User: Which surface of the target, a DUF2147 domain-containing protein from Aurantimonadaceae, does this minibinder cover?

Target: MRRFLLSAALLAFASSSASAEEPILGKWRAPGGGIVEVTNCGGAYCATVVSGRHKGKTAGRMNGSEGTYEGTVTDPRDDRSYSGRAAVDGDVLKLKGCALKVLCKTQTWTRA

Starting binder: SEEKLEYLSELMKEKFFGDYSLEEVKEIVKSANYEILFSRLKKKFPKKAEEVLGFMRPKPEDEVSFDLEDSSYEDLKSFVEYFQ

In silico complex, binder last:
Amino acid sequence: MRRFLLSAALLAFASSSASAEEPILGKWRAPGGGIVEVTNCGGAYCATVVSGRHKGKTAGRMNGSEGTYEGTVTDPRDDRSYSGRAAVDGDVLKLKGCALKVLCKTQTWTRA
Amino acid sequence: SEEKLEYLSELMKEKFFGDYSLEEVKEIVKSANYEILFSRLKKKFPKKAEEVLGFMRPKPEDEVSFDLEDSSYEDLKSFVEYFQ
């Protein structure tokens, strides 16, 4: 006598495609008037100059979440790279780097 | 904060700006005037000043400041003591 109890297990795969849009993404106007676009690039956030005399140059690569990021910033004006941090609050991005924690250089970008 | 501004200014006056009044040094710290800072530090400590301030040289779009709000007193002291 064949006895197979078929338990119908409801496999509820909740497809959690949680793709929270990170605040750093999008287009930003740098103080000199150039537009920089930040896109997702393999789990990081890559900045590319999309307008002006430096169009096509890489401007940085950042990691982080929820408005706080750190990584490499490349200044397209002289192609120097340095460690930096970015903080996004709404339509304002502050790009900051400090020497010895105390003397800081900051740019303020606005959403374009 | 005013207390951290006073503290850093006293250290900066003692080490770099002995010929300035404390009030003049406070204005230098508040403005973080790059040319004044770099000129003075480079004259006294050329290698360390070039290492720190030369790297931090601002372009016209950059803002320079002493981060008094987020720095501890220990951070402020260590900044000044770095130059030797």
């Amino acid at each position: 006598m064949r006895r197979f109890l078929l338990s119908a297990a409801l496999l509820a795969f909740a497809s959690s495609s949680a793709s929270a849009e990170e605040p750093i993404l999008g287009k930003w106007r740098a103080p000199g008037g150039g537009i920089v676009e930040v896109t997702n690039c393999g789990g990081a956030y890559c900045a590319t100059v999309v307008s002006g005399r430096h169009k096509g140059k890489t401007a940085g690569r950042m990691n982080g979440s929820e408005g706080t990021y750190e990584g490499t910033v490349t200044d397209p004006r002289d192609d120097r790279s340095y460690s930096g941090r970015a903080a996004v609050d709404g339509d304002v991005l502050k790009l900051k780097g400090c020497a010895l924690k105390v003397l800081c250089k900051t740019q303020t970008w606005t959403r374009a | 904060s005013e207390e951290k501004l006073e503290y850093l200014s006293e250290l900066m006056k003692e080490k770099f700006f002995g010929d300035y009044s404390l009030e003049e040094v406070k204005e230098i710290v508040k403005s973080a005037n790059y040319e004044i800072l770099f000129s003075r530090l480079k004259k006294k400590f050329p290698k360390k000043a070039e290492e720190v301030l030369g790297f931090m040289r601002p372009k016209p779009e950059d803002e320079v400041s002493f981060d008094l709000e987020d720095s501890s007193y220990e951070d402020l002291k260590s900044f000044v003591e770095y130059f030797q």

Reply: It covers mainly the target's hairpin from Lys96 to Gln107. A binder strand pairs with the backbone of the target's Cys104 and Thr106, while binder helices surround the target's nonpolar Leu100, Val102 and Leu103. A binder loop reaches toward the target's Arg77, Arg80 and Tyr82. All structures and binding effects here are computed, with no experimental test.

User: What does E61Q do?

Reply: The binder's loop residue Glu61 rests against the target's Pro31. With glutamine, predicted binding is about the same. That contact persists, so the charge seems dispensable, and the starting design remains the current lead.

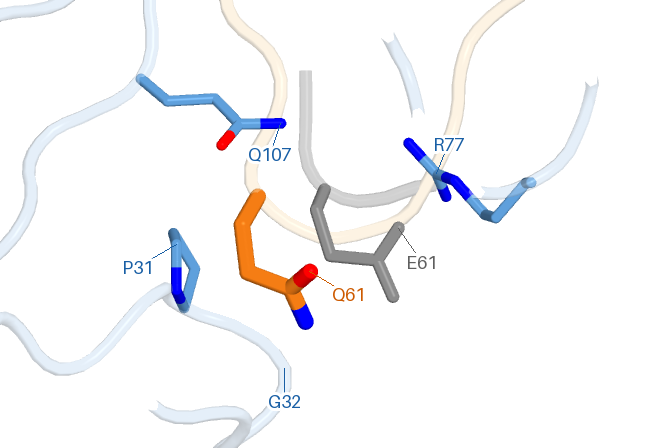
E61Q near the target's Pro31 and Arg77, with the old side chain gray, the new one orange and target residues blue. Here and below, any dashes link polar atoms that lie close in one sampled model; the text counts only contacts that most of the models share.

User: And V64F?

Reply: Val64, on the binder's strand, touches the target's Leu103. The variant is predicted to bind more tightly and becomes the current lead. Phe64 keeps that contact, the binder's Met56 now reaches the target's Tyr82 and Cys98, and the binder's Phe55 gains a backbone hydrogen bond to the target's Arg80. The larger side chain may help settle the neighboring loop.

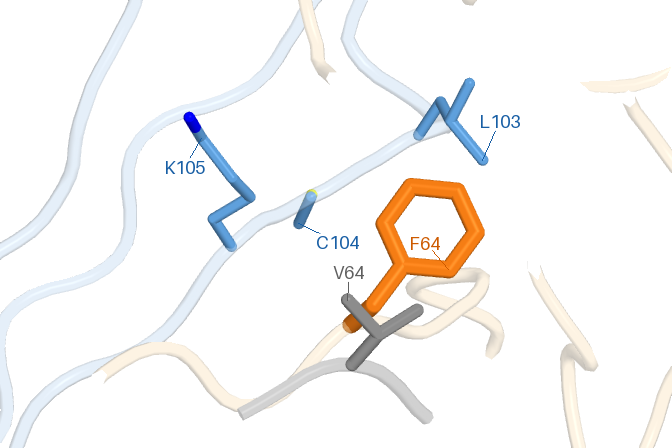
V64F beside the target's Leu103, Cys104 and Lys105.

User: What about D67I?

Reply: The binder's loop residue Asp67 forms a salt bridge with the target's Lys96, touches its Cys104 and pairs with its Val102 backbone. By the model, this variant is far less likely to bind. No reliable bound arrangement emerges, plausibly because isoleucine cannot balance the lysine's charge.

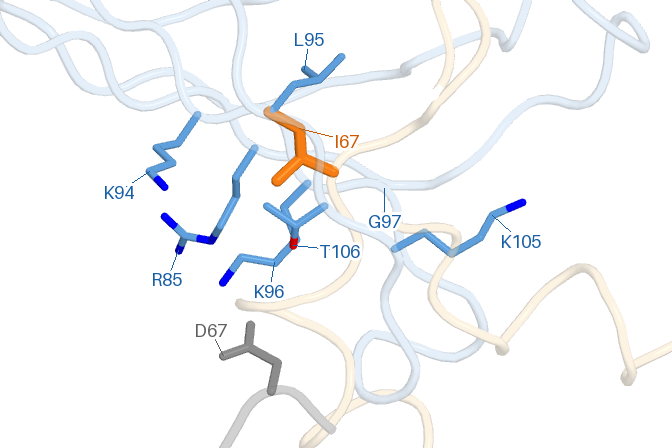
D67I laid onto the earlier pose, near the target's Arg85 and Lys96.

User: How do F55P and F64I fare together?

Reply: The binder's Phe55 lies against the target's Arg80 and Tyr82, and its Phe64 against the target's Leu103. The pair is predicted to bind far more weakly. The model cannot place the binder with confidence, and this step alone cannot separate the two mutations.

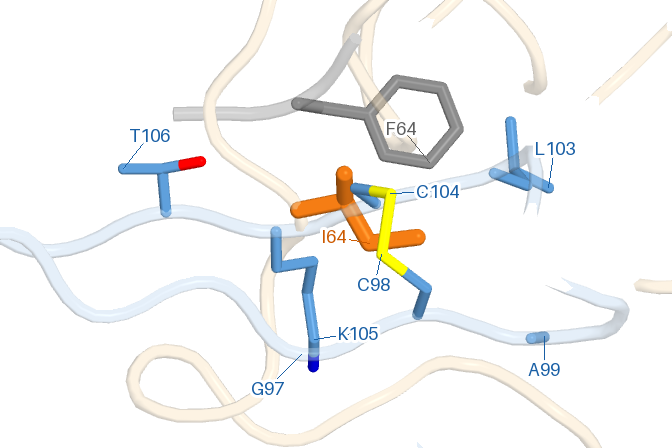
F64I laid onto the earlier pose, near the target's Leu103 and Lys105.

User: What happens with F79I?

Reply: Phe79, on the binder's last helix, meets the target's Leu100, Val102 and Leu103. Binding becomes far less likely, by the model. There is no dependable pose, and isoleucine is probably too small to cover the hairpin's tip as the ring does.

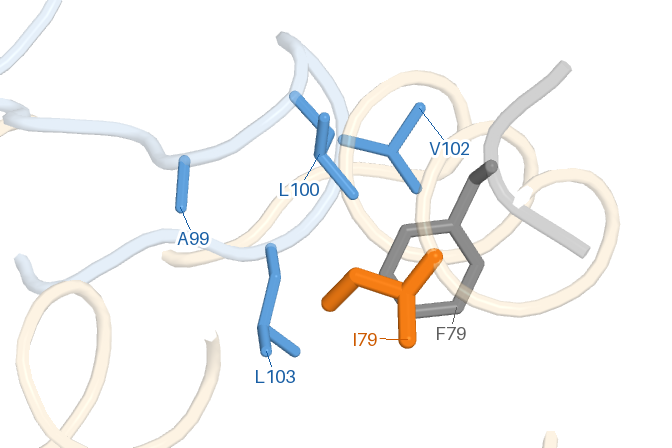
F79I laid onto the earlier pose, by the target's Leu100, Val102 and Leu103.

User: And M56D with F79I?

Reply: Alongside the same helix mutation, this replaces the binder's Met56, which lies among the target's Tyr82, Cys98, Ala99 and Leu103 through Lys105. Much weaker binding is predicted, again without a trustworthy pose. Burying a charge is probably costly, but F79I alone already has a large effect, so the aspartate's share is unknown.

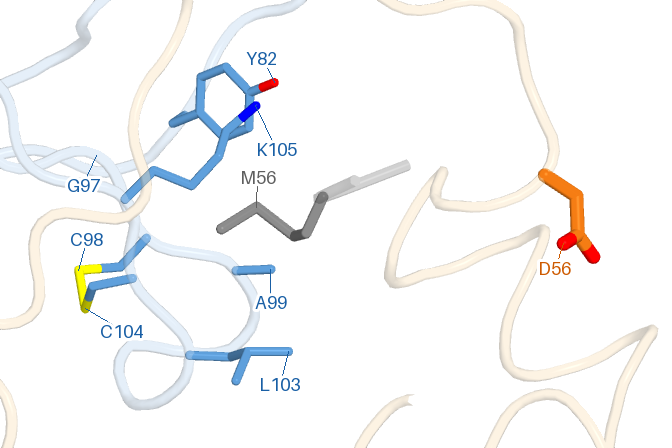
M56D laid onto the earlier pose, among the target's Tyr82, Cys98 and Cys104.

User: What about F55P with E61G?

Reply: In the current lead, the binder's Phe55 contacts the target's Arg80 and Tyr82. The binder's Glu61 touches the target's Pro31 and Gly32 and forms a salt bridge with its Arg77. This pair is more likely to bind, by the model, and both mutations join the current lead.

Pro55 still meets the target's Arg80, Gly61 only grazes the target's Thr106, and the binder's Phe83 now reaches the target's Leu100. Both mutated positions lose contacts, so the benefit may lie in loop shape: proline restricts the backbone, while glycine permits unusual turns. Neither can be credited alone.

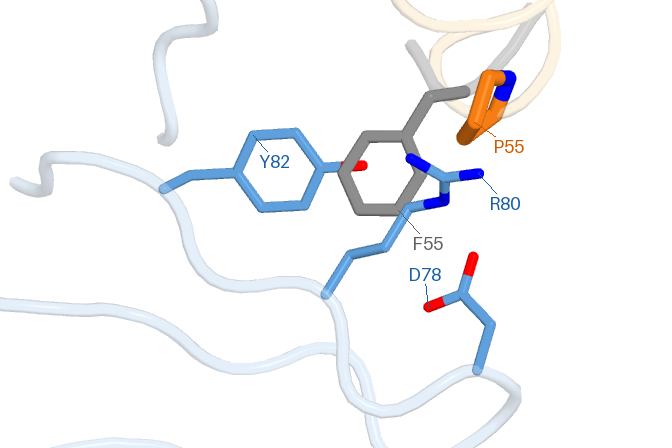
F55P near the target's Arg80 and Tyr82, with the old binder laid onto the new pose.

User: What do D62E and F64I do?

Reply: The binder's loop residue Asp62 makes a salt bridge with the target's Lys105, while Phe64 sits on the target's Leu103. The variant is predicted to bind more weakly. Glu62 keeps the bridge and hydrogen-bonds to the target's Gln107, and Ile64 touches the target's Leu103 and Lys105, but the binder's Phe83 leaves the target's Leu100. Isoleucine may fill the ring's space poorly, though either mutation could be responsible.

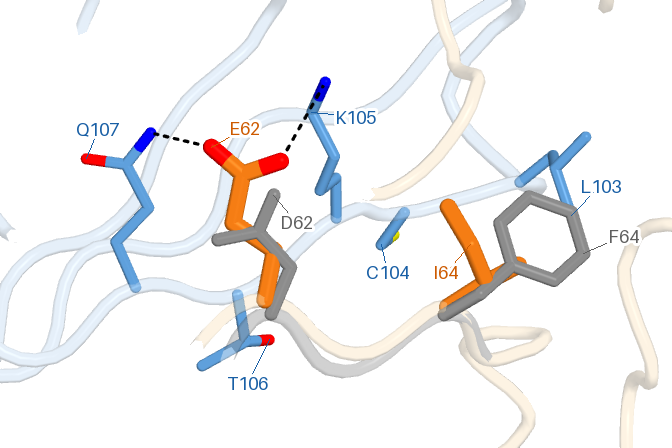
D62E and F64I beside the target's Leu103, Lys105 and Gln107.

User: How about S71M?

Reply: Ser71, in a binder loop, hydrogen-bonds to the backbone of the target's Lys101. Methionine makes the design less likely to bind, by the model. It leans on the target's Lys101 and Val102, while the binder's Asp67 loses its packing against that valine. The added bulk may disturb its neighbors.

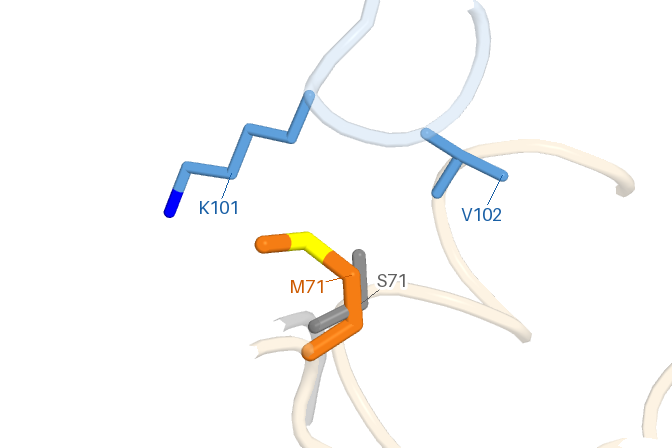
S71M by the target's Lys101 and Val102, with the old binder laid onto the new pose.

User: And M56F?

Reply: The binder's Met56 extends from its loop to the target's Tyr82, Ala99 and Leu103 through Lys105. Tighter binding is predicted, making this the current lead. Phe56 retains those partners and adds the target's Cys98, while the binder's Leu37 and Pro58 come against the target's Leu103 and Lys105, respectively. A rigid ring probably fills this largely nonpolar patch more completely.

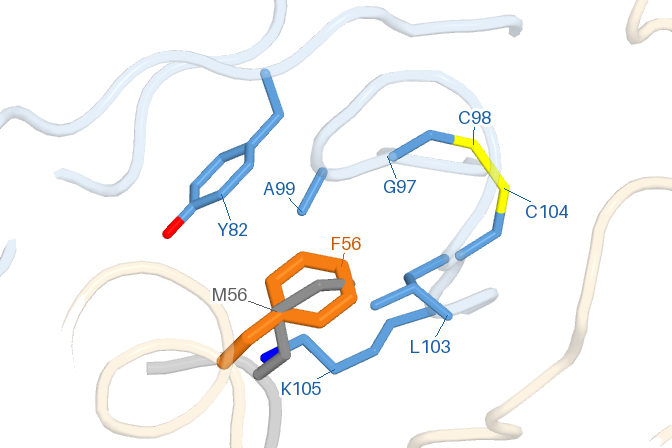
M56F among the target's Tyr82, Cys98, Ala99 and Leu103.

User: What comes of V52L with P55Q?

Reply: The binder's helical Val52 touches the target's Leu100, and its Pro55 touches the target's Arg80. Together the mutations are predicted to bind much more weakly. Leu52 adds the target's Ala99 and Gln55 makes a backbone hydrogen bond with the target's Arg77, but the binder's Asp62 loses its polar links to the target's Lys105 and Gln107. Either mutation may shift the loop.

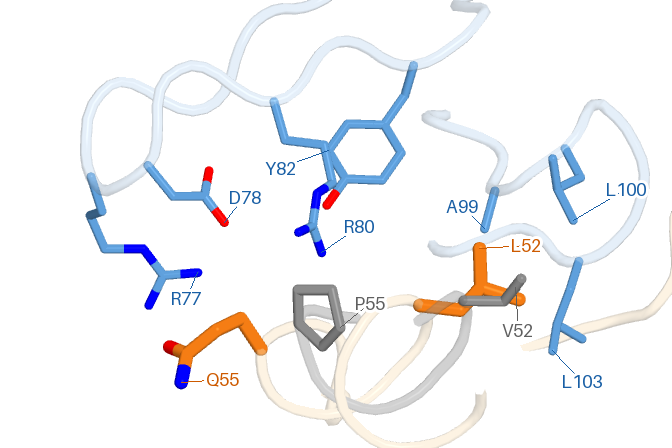
P55Q and V52L near the target's Arg77, Arg80, Ala99 and Leu100.

User: What does L37G do?

Reply: Leu37 reaches from a binder helix to the target's Leu103. By the model, glycine leaves the design far less likely to bind. It has no lasting target contact, and the binder's Pro58 comes away from the target's Lys105. Glycine likely opens a cavity and may also loosen the helix.

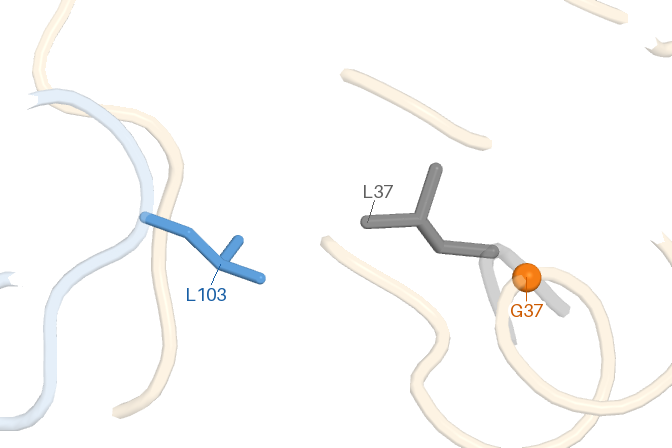
L37G beside the target's Leu103.

User: And R57F?

Reply: The binder's loop residue Arg57 only brushes the target's Lys105. The prediction is for much weaker binding. Phe57 is just as peripheral, so its own contacts do not explain this. The binder's Leu37 and Pro58 lose their target packing and its Asp62 forms a salt bridge with the target's Arg77, suggesting a rearranged loop.

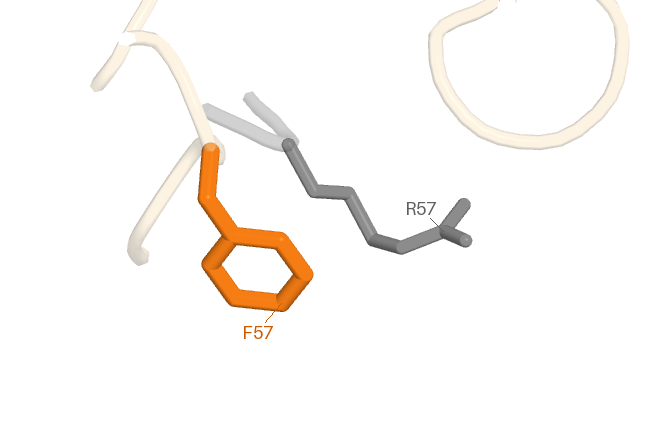
R57F, with no target residue close enough to be drawn.

User: How do F64M and D70N fare?

Reply: The binder's Phe64 contacts the target's Leu103, and its loop residue Asp70 forms salt bridges with the target's Arg85 and Lys96. This variant is about as likely to bind, by the model, so the current lead stays. Met64 touches the target's Leu103 and Lys105, while Asn70 stays against the target's Arg85 without the bridges. Methionine may be long enough to replace the ring, although the two effects could offset each other.

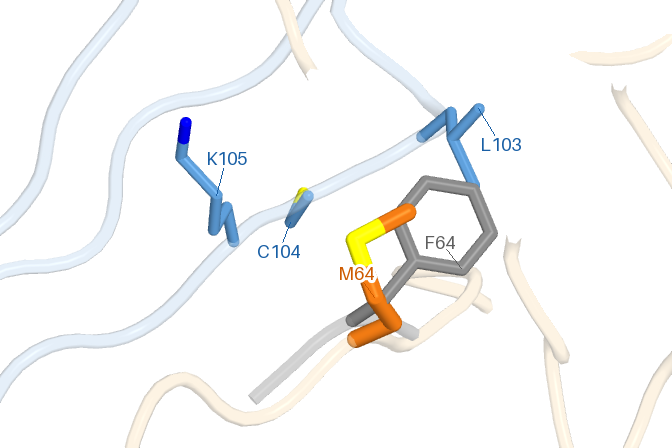
F64M next to the target's Leu103, Cys104 and Lys105.

User: What about F64V?

Reply: This step swaps the binder's ring on the target's Leu103 for the original valine. It is predicted to bind far more weakly. Val64 still touches that leucine, but the binder's Leu37, Phe56 and Pro58 lose the target's Leu103, Cys98 and Lys105, respectively. The ring appears to support the packing around it.

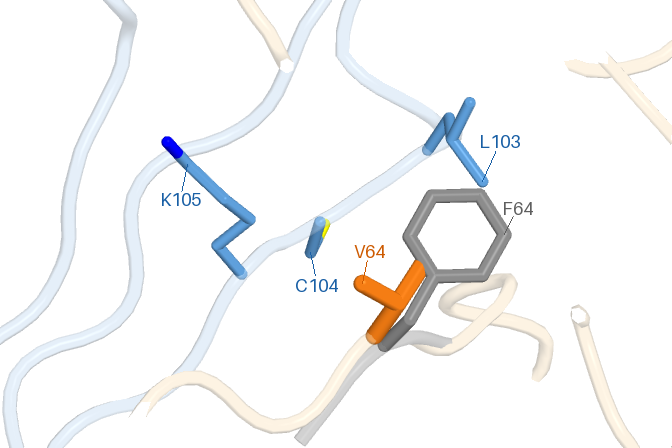
F64V alongside the target's Leu103, Cys104 and Lys105.

User: And S71A?

Reply: This removes the binder hydroxyl that bonds to the target's Lys101 backbone. Predicted binding is essentially unchanged, and the current lead keeps serine. Ala71 scarcely reaches the target's Lys101 and Val102. The hydrogen bond thus seems dispensable, which points to size as methionine's problem here.

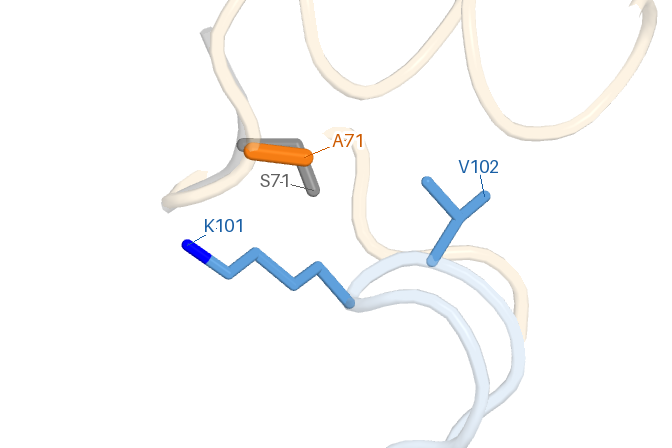
S71A by the target's Lys101 and Val102.

User: What does F64E do?

Reply: It puts a charge where the binder's Phe64 meets the target's Leu103. The design becomes far less likely to bind, by the model. Glu64 loses that contact and only skims the target's Cys104 and Lys105, probably because a carboxylate suits this nonpolar space poorly.

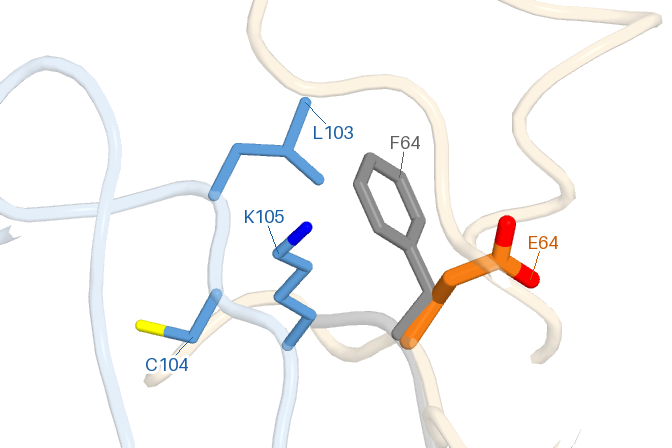
F64E near the target's Leu103, Cys104 and Lys105.

User: Which design comes out best overall?

Reply: The one carrying F55P, M56F, E61G and V64F. It is predicted to bind far more tightly than the start, with a confidently modeled interface.

Its sequence: SEEKLEYLSELMKEKFFGDYSLEEVKEIVKSANYEILFSRLKKKFPKKAEEVLGPFRPKPGDEFSFDLEDSSYEDLKSFVEYFQ

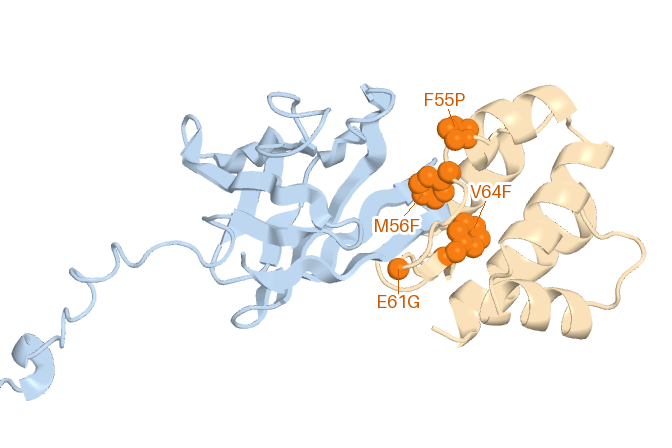
The whole final complex, with the target pale blue, the binder pale orange and side chains that differ from the start as orange spheres.

User: What does this target want from a binder?

Reply: The predictions favor a strand paired with the target's hairpin and substantial nonpolar side chains around it. On the binder, that means Phe56 by the target's Tyr82 and Cys98, Phe79 over the hairpin's tip, and Leu37 and Phe64 on the target's Leu103. Methionine may also serve at position 64.

At the edges, they favor the binder's Asp67 opposite the target's Lys96, a small residue at binder position 71, and a binder loop that combines Pro55 with Gly61 and retains Arg57 and Asp62.

On the binder, they disfavor valine or glutamate at 64, isoleucine at 67 or 79, glycine at 37, phenylalanine at 57 and methionine at 71. V52L with P55Q, and F64I with either F55P or D62E, are disfavored as pairs, with each mutation's share unresolved.